Mutations in a nanobody designed against the heme-degrading monooxygenase HmoA

The target was HmoA, a heme-degrading monooxygenase from Panacagrimonas perspica, represented by a sequence that may be one domain of the protein: MGAEAEKGYDKDLEIKRLAEALNNEDYFEFEKDGRIYVLSDAKDYNTYLKTQEVVLSTKKIGGGPDGKTIIYGLTKNEAKMLEKDPKAQGAAQKMFEGKLRGMDKDFFGVVLDSDTYFVFSSWKDVEAFKASGTATGFRDASPDGRGVVYVGAASKPASLSERFTKAQAK

The site was a helical surface of mixed hydrophobic and charged residues, together with neighbouring loops. The binder was a nanobody with this starting sequence: QVQLQESGGGLVQAGGSLRLSCAASGNISIIDAMGWYRQAPGKEREFVAGISDVSTDYADSVKGRFTISRDNAKNTVYLQMNSLKPEDTAVYYCAALRYRIDQLYWGQGTQVTVSS

Here is the predicted structure of the unmutated complex.
């Protein structure tokens, strides 16, 4: 409890500002046509829903469960960085591979599994879901006919459900 | 441990340019992002720019004037500062982030003074 905390110094805010360069605020994972897609940008996810294509990506052939190909979405900035450094990885791949956790606050995640959207506000809950294969929360329905689980919620979470509805909007 | 050494600070006229360097040494494989902060006299330390394998980010006050870049072979991050203004006068600190444990490592700082 130092004087730094009381004088507007906020170690967590300093960390968060630099961490924004990691692009780990959003996480989207789904399977389509035998391929696994992982995206780290909400606008790119929404574009996929409209067009059924991920415009900027890298892929890992045989990198997924049962040897499935994984498509890692890239933002425009990430694609530019990879052009300069071919060894670099985008945020989607780093999070999928466990090399980067999702952001501690304001995180938004969607994992489509077994025809159900699992919707997260915590990366810790994404990790738990991927380890166990299950999650509990408030159950709802999506306009596209799939189920929705807002993980960890006892009742419909206003902010998280609004973010999910916005992300799903065509 | 990670050690950070800044260089390139100095006195420069308004409208001029300066390039800061930050060399990282030690256990650099644990660093997830690097960046620059600055602290002017009587003010709180503020974020300037950050860079990772994935992206860059800038404070609004420096966008378009400052560019962060890195040279992975040298484990060095640069801050190119153009169109400098007197209000850019500050001690500039290099920082490295080990995100897994919420740890920041800091350099000792380098003074940048912009005269009118």
């Amino acid at each position: 409890m130092g004087a730094e905390a009381e004088k507007g110094y906020d170690k967590d805010l300093e960390i968060k500002r630099l961490a924004e360069a990691l692009n780990n605020e959003d996480y989207f994972e789904f399977e389509k046509d035998g391929r696994i897609y992982v995206l780290s940008d909400a606008k790119d996810y929404n574009t996929y829903l409209k067009t059924q294509e991920v415009v900027l990506s890298t892929k890992k052939i045989g990198g997924g469960p049962d040897g499935k190909t994984i498509i890692y979405g890239l933002t425009k900035n990430e694609a530019k960085m990879l052009e300069k450094d071919p060894k670099a990885q985008g945020a989607a791949q780093k999070m999928f591979e466990g090399k980067l956790r999702g952001m501690d606050k304001d995180f938004f995640g969607v994992v489509l599994d077994s025809d159900t959207y699992f919707v997260f506000s915590s990366w810790k809950d994404v990790e738990a879901f991927k380890a166990s294969g299950t999650a509990t929360g408030f159950r709802d329905a999506s306009p596209d006919g799939r189920g929705v689980v807002y993980v960890g919620a006892a009742s419909k979470p206003a902010s998280l459900s609004e973010r999910f509805t916005k992300a799903q909007a065509k | 441990q990670v050690q950070l050494q800044e260089s390139g600070g100095g006195l420069v006229q308004a409208g001029g340019s300066l390039r800061l360097s930050c060399a990282a040494s030690g256990n650099i494989s644990i660093i997830d992002a690097m960046g620059w902060y600055r602290q002017a006299p009587g003010k709180e330390r503020e974020f300037v720019a950050g860079i990772s394998d994935v992206s860059t980010d800038y404070a609004d006050s420096v966008k378009g004037r400052f560019t962060i870049s890195r040279d992975n072979a040298k484990n060095t991050v640069y801050l190119q500062m153009n169109s400098l203004k007197p209000e850019d006068t500050a001690v500039y600190y290099c920082a490295a982030l080990r995100y897994r444990i919420d740890q920041l490592y800091w350099g000792q700082g380098t003074q940048v003074t912009v005269s009118s």

All structures and changes in binding described here were predicted, and none was measured. Residues are numbered sequentially along each chain, without an antibody numbering scheme. Each variant was made from, and compared with, the parent sequence, meaning the best design at that point.

The first variant, R100K+D102E, altered the binder's CDR3. R100 had only grazed target R101, while D102 had formed a salt bridge with that arginine and lain near the like-charged target D104. The pair was predicted to be tolerated, with no clear gain, and was not kept. K100 remained peripheral, and E102 rested against target I15, close to the acidic D12 and D104. The salt bridge disappeared, as did a hydrogen bond from binder Y99 to target N24, so the new packing may have offset polar losses.

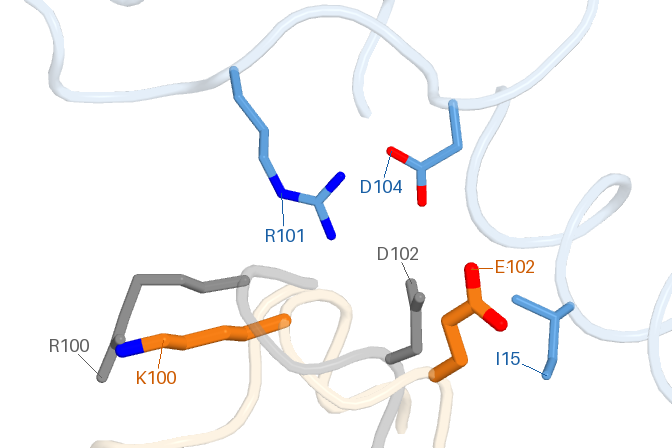
R100K+D102E near target I15, R101 and D104, with old side chains in gray, new ones in orange and target residues in blue. Each close-up shows one of several predicted models, with close polar atoms joined by dashes; the description keeps to bonds found in a majority of the models.

L104M replaced a CDR3 leucine that lay against target E14 and I15. Predicted affinity was essentially unchanged, and the parent sequence stayed. The methionine touched target I15 and L18, while binder V54 reached target L22 and the backbone of binder Y58 bonded to target R17. Trading E14 for L18 appeared to be an even exchange here.

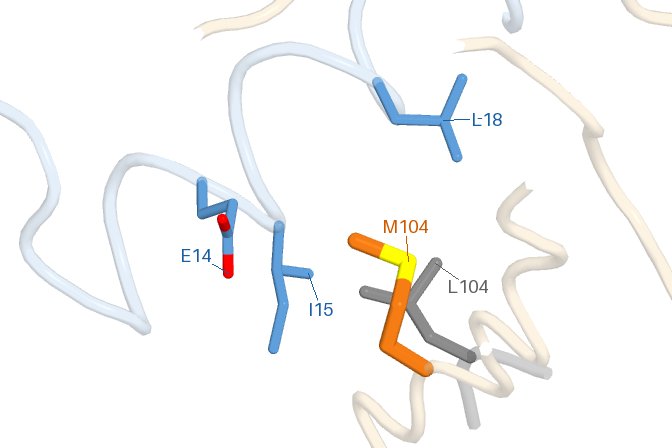
L104M beside target E14, I15 and L18.

L97I changed the CDR3 leucine that contacted L18 and A19 on the target helix. The variant was a far poorer predicted binder, and it could not be placed reliably on the target. Isoleucine is as large as leucine but branches nearer the backbone, which suggested that shape mattered here as well as hydrophobicity.

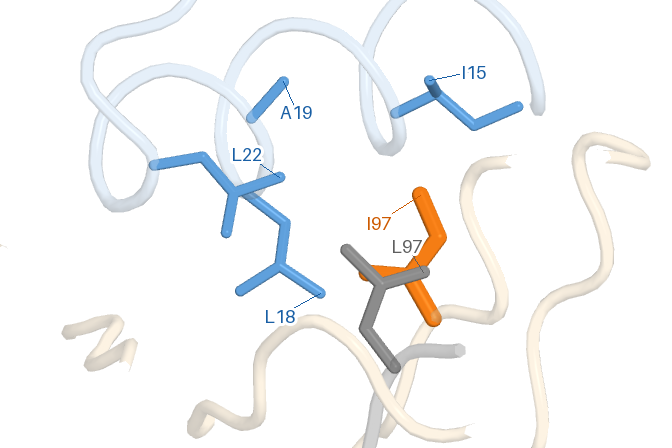
L97I with target I15, L18, A19 and L22.

L97W put tryptophan in place of the same leucine, over target L18 and A19. Predicted affinity fell sharply, and no trustworthy binding arrangement emerged. The bulky ring probably could not fit where leucine had met the helix.

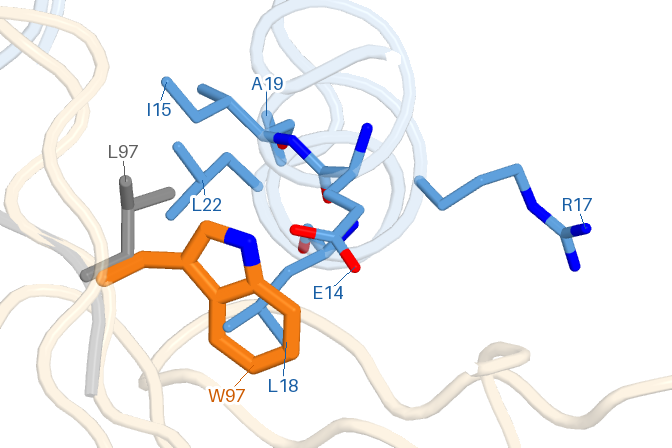
L97W laid onto the parent's pose, with target E14, I15, R17, L18, A19 and L22.

L104F introduced an aromatic ring where the binder's leucine had met target E14 and I15. It came out behind in the prediction. Like methionine, phenylalanine contacted target I15 and L18, and binder V54 and Y99 picked up target L22 and M103, respectively. However, binder R45 lost its salt bridge to target E14, and Y99 lost its hydrogen bond to target N24. The rigid ring may have pushed these polar pairs out of alignment.

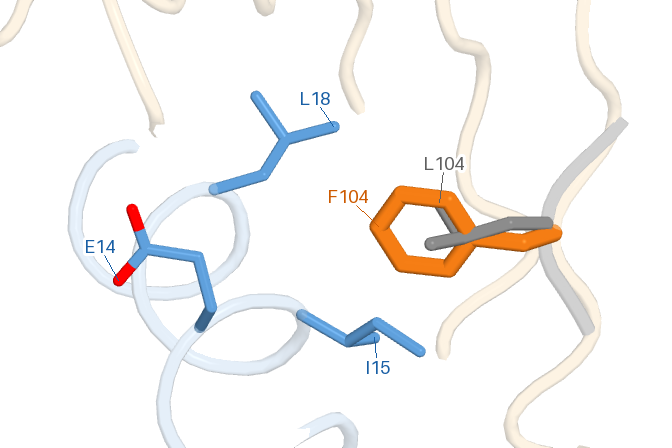
L104F against target E14, I15 and L18.

V54A shortened a CDR2 side chain that had touched target E78, G90 and A91. The mutation was predicted to be advantageous and entered the parent sequence. Alanine retained only the E78 contact, but binder S55 gained a hydrogen bond to the backbone of target A21, and framework residue N72 reached target D85. A smaller side chain plausibly let the loop settle closer to the target.

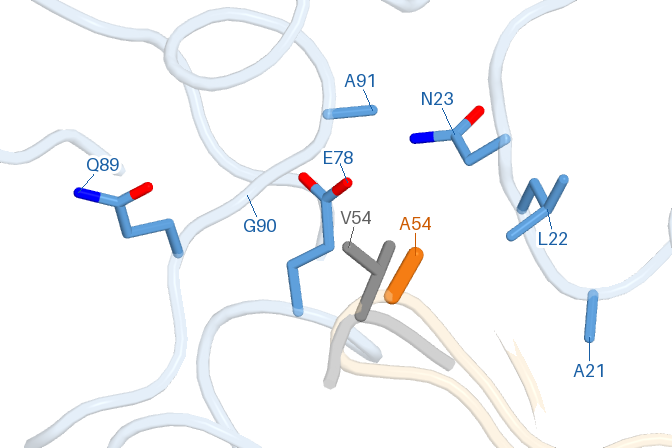
V54A among target A21, L22, E78, G90 and A91.

S52N, made on the V54A background, replaced a CDR2 serine that sat against target A21 and hydrogen-bonded to its backbone. The modelled interaction became much weaker, with no dependable placement of the binder. Asparagine can also donate hydrogen bonds, but it was probably too large for so close an approach to the helix.

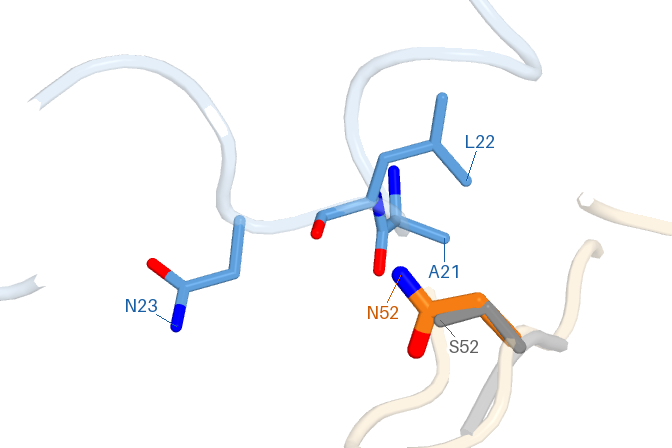
S52N laid onto the parent's pose, near target A21, L22 and N23.

A95I enlarged a residue at the base of CDR3 that had made only marginal contact with target L18. It was predicted to be severely damaging. Isoleucine engaged L18 no further, the binder shifted, and binder L104 lost contact with target E14. The added bulk seemed to disturb the seating of the nanobody without filling a useful space.

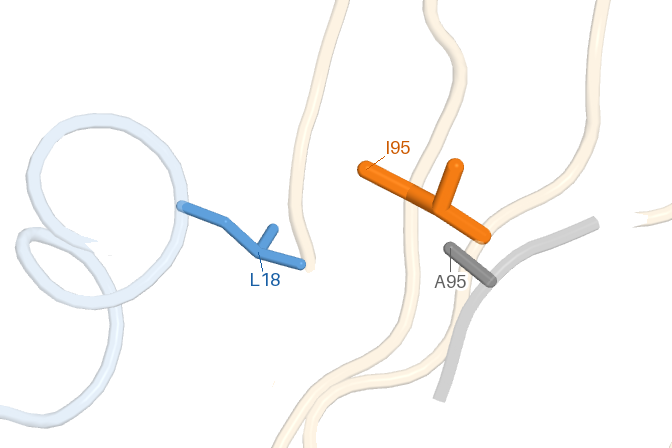
A95I and target L18.

L104M was then tried with V54A present, again replacing the leucine that touched target E14 and I15. Predicted affinity rose, and V54A+L104M became the parent sequence. Methionine lay against target I15 and L18, just as in the earlier variant, so its contacts did not explain the different outcome. One possibility was that the flexible side chain paid off only once CDR2 had settled differently.

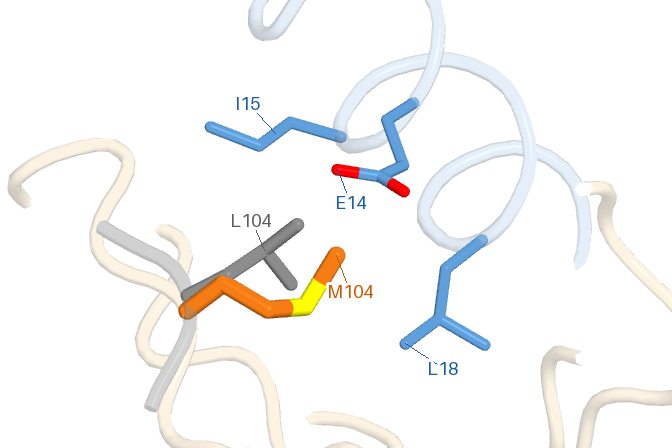
L104M on the V54A background, with target E14, I15 and L18.

Y58L+L97V combined mutations in CDR2 and CDR3. The backbone of Y58 had hydrogen-bonded to target R17, and L97 by then covered target I15, L18 and A19. The variant came out far behind in the prediction. L58 scarcely reached R17, and V97 lost A19. Binder Y37 gained a hydrogen bond to target E14, but binder R45 lost its salt bridge there, and binder A33 and I51 parted from target L18 and M81, respectively. A poor fit of valine would agree with the L97I result, although the effects of the two mutations could not be separated.

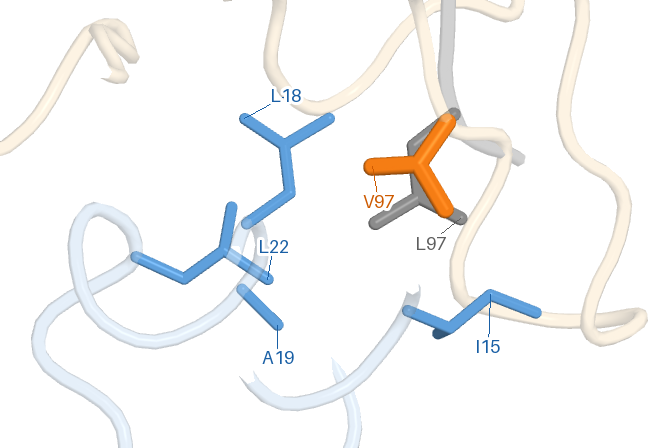
L97V with target I15, L18, A19 and L22.

A95L placed leucine at the CDR3 alanine that had just brushed target L18. Predicted affinity dropped steeply. The leucine contacted target I15, but with the nanobody bound in a different arrangement. Together with A95I, this suggested that the original arrangement left little room at position 95.

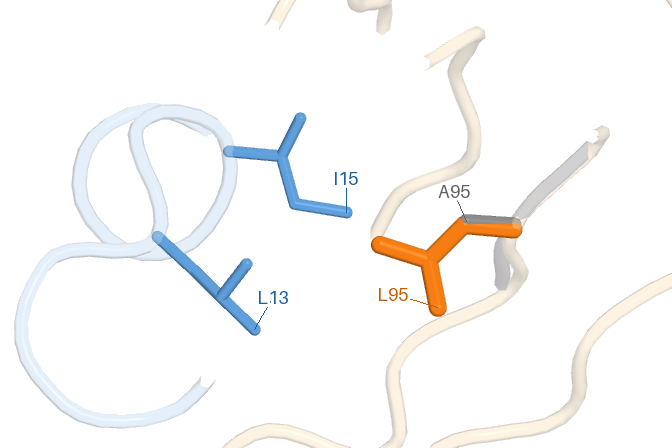
A95L with the old binder laid onto the new pose, showing target L13 and I15.

M34T+D57I changed a CDR1 methionine that hardly touched target L18 and a CDR2 aspartate that formed a salt bridge with target R17 while lying near the acidic target E20. The variant was a better predicted binder, and both mutations were carried forward. T34 stayed marginal, whereas I57 nestled against target L18, E20 and A21. Nonpolar packing and relief of charge repulsion may have outweighed the lost salt bridge, but neither mutation was tried alone, so the gain belonged to the pair.

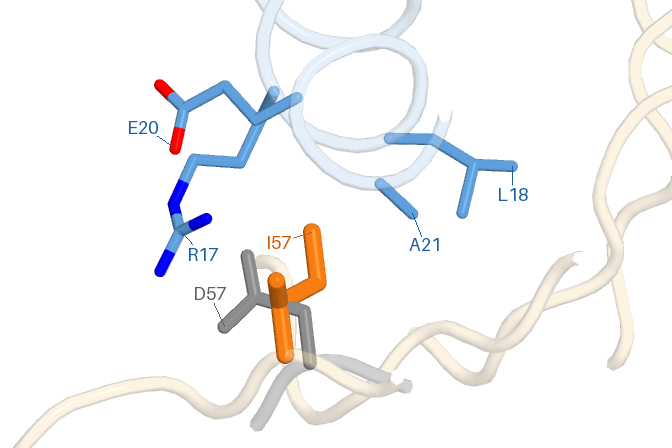
D57I beside target R17, L18, E20 and A21.

G35L added a side chain at a CDR1 glycine on the fringe of target L18. The modelled interaction got far weaker. Leucine made no substantial contact with L18, binder F47 lost its own contact with that residue, and binder R45 lost its salt bridge to target E14. Binder Y37 moved its hydrogen bond from the backbone of E14 to the side chain, and binder I57 gained target R17. The leucine probably crowded the neighbouring framework residues.

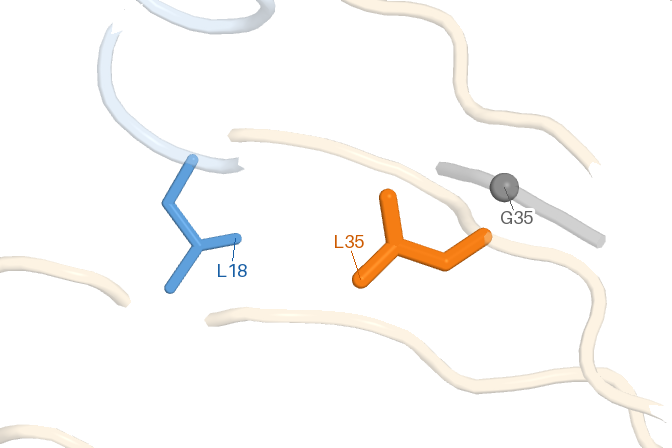
G35L and target L18.

D32Y replaced a CDR1 aspartate that made only glancing contact with target L22 and K99. It was predicted to be highly damaging, and no reliable complex was obtained. The sparse contacts of the aspartate did not explain this, although the bulk of tyrosine or the loss of negative charge near target K99 may have contributed.

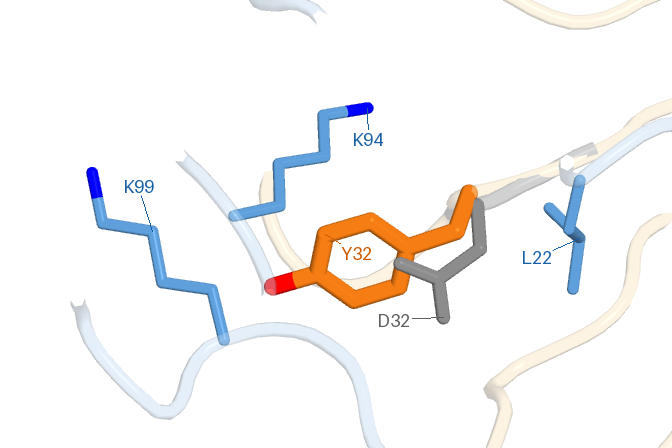
D32Y laid onto the parent's pose, with target L22, K94 and K99.

Y99F removed the hydroxyl from a CDR3 tyrosine that lay against target A19, L22, L100 and R101, hydrogen-bonded to target N24, and bonded through its backbone to R101. Predicted affinity fell greatly. Phenylalanine kept only A19, the binder moved, and binder N72 lost target D85. The hydroxyl probably helped hold the ring in place. Its bond to N24 was unlikely to be the whole explanation, since R100K+D102E had lost that bond with little net effect.

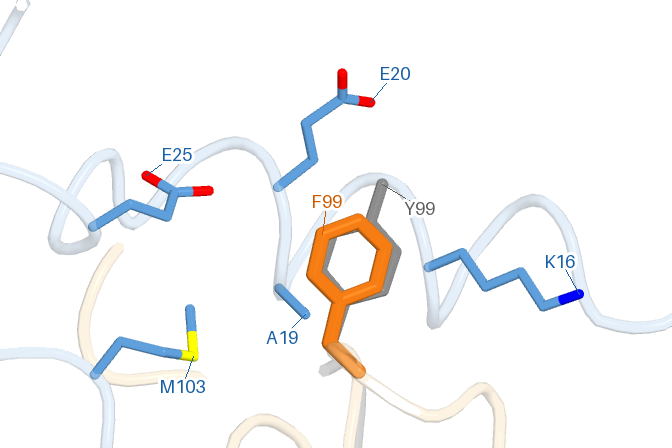
Y99F with the old binder laid onto the new pose, showing target K16, A19, E20, E25 and M103.

The best design overall carried M34T+V54A+D57I+L104M. It was a far better predicted binder than the starting nanobody, had a confidently modelled interface, and had this sequence: QVQLQESGGGLVQAGGSLRLSCAASGNISIIDATGWYRQAPGKEREFVAGISDASTIYADSVKGRFTISRDNAKNTVYLQMNSLKPEDTAVYYCAALRYRIDQMYWGQGTQVTVSS

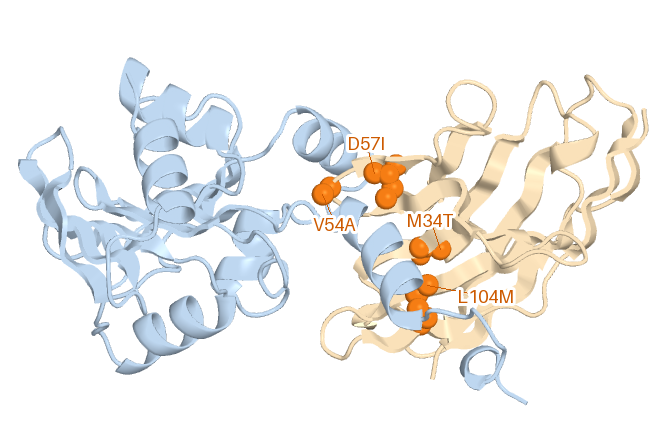
The final complex, with the target in pale blue, the binder in pale orange and the side chains that differ from the start as orange spheres.

The predictions favored a binder that covered target I15, L18, A19 and A21 with closely fitting nonpolar side chains: leucine at 97, flexible methionine at 104 once A54 was present, and isoleucine at 57, introduced together with T34. Binder A33 and F47 completed the cover of target L18. Around this patch, the favored design kept tyrosine at 99 for the target's N24, L100 and R101, a small serine at 52 for the backbone of target A21, and alanine at 54 beside target E78. Binder Y37, R45 and W106 held target E14, while binder D53 and D102 formed salt bridges with target K94 and R101, respectively.

The predictions disfavored bulky replacements at binder G35, A95 and D32, even though these residues hardly touched the target. They also went against isoleucine or tryptophan at 97, phenylalanine at 99 or 104, and asparagine at 52. Several poorer variants had lost the salt bridge between binder R45 and target E14, which suggested that new hydrophobic contact was most useful when it left the surrounding polar contacts in place.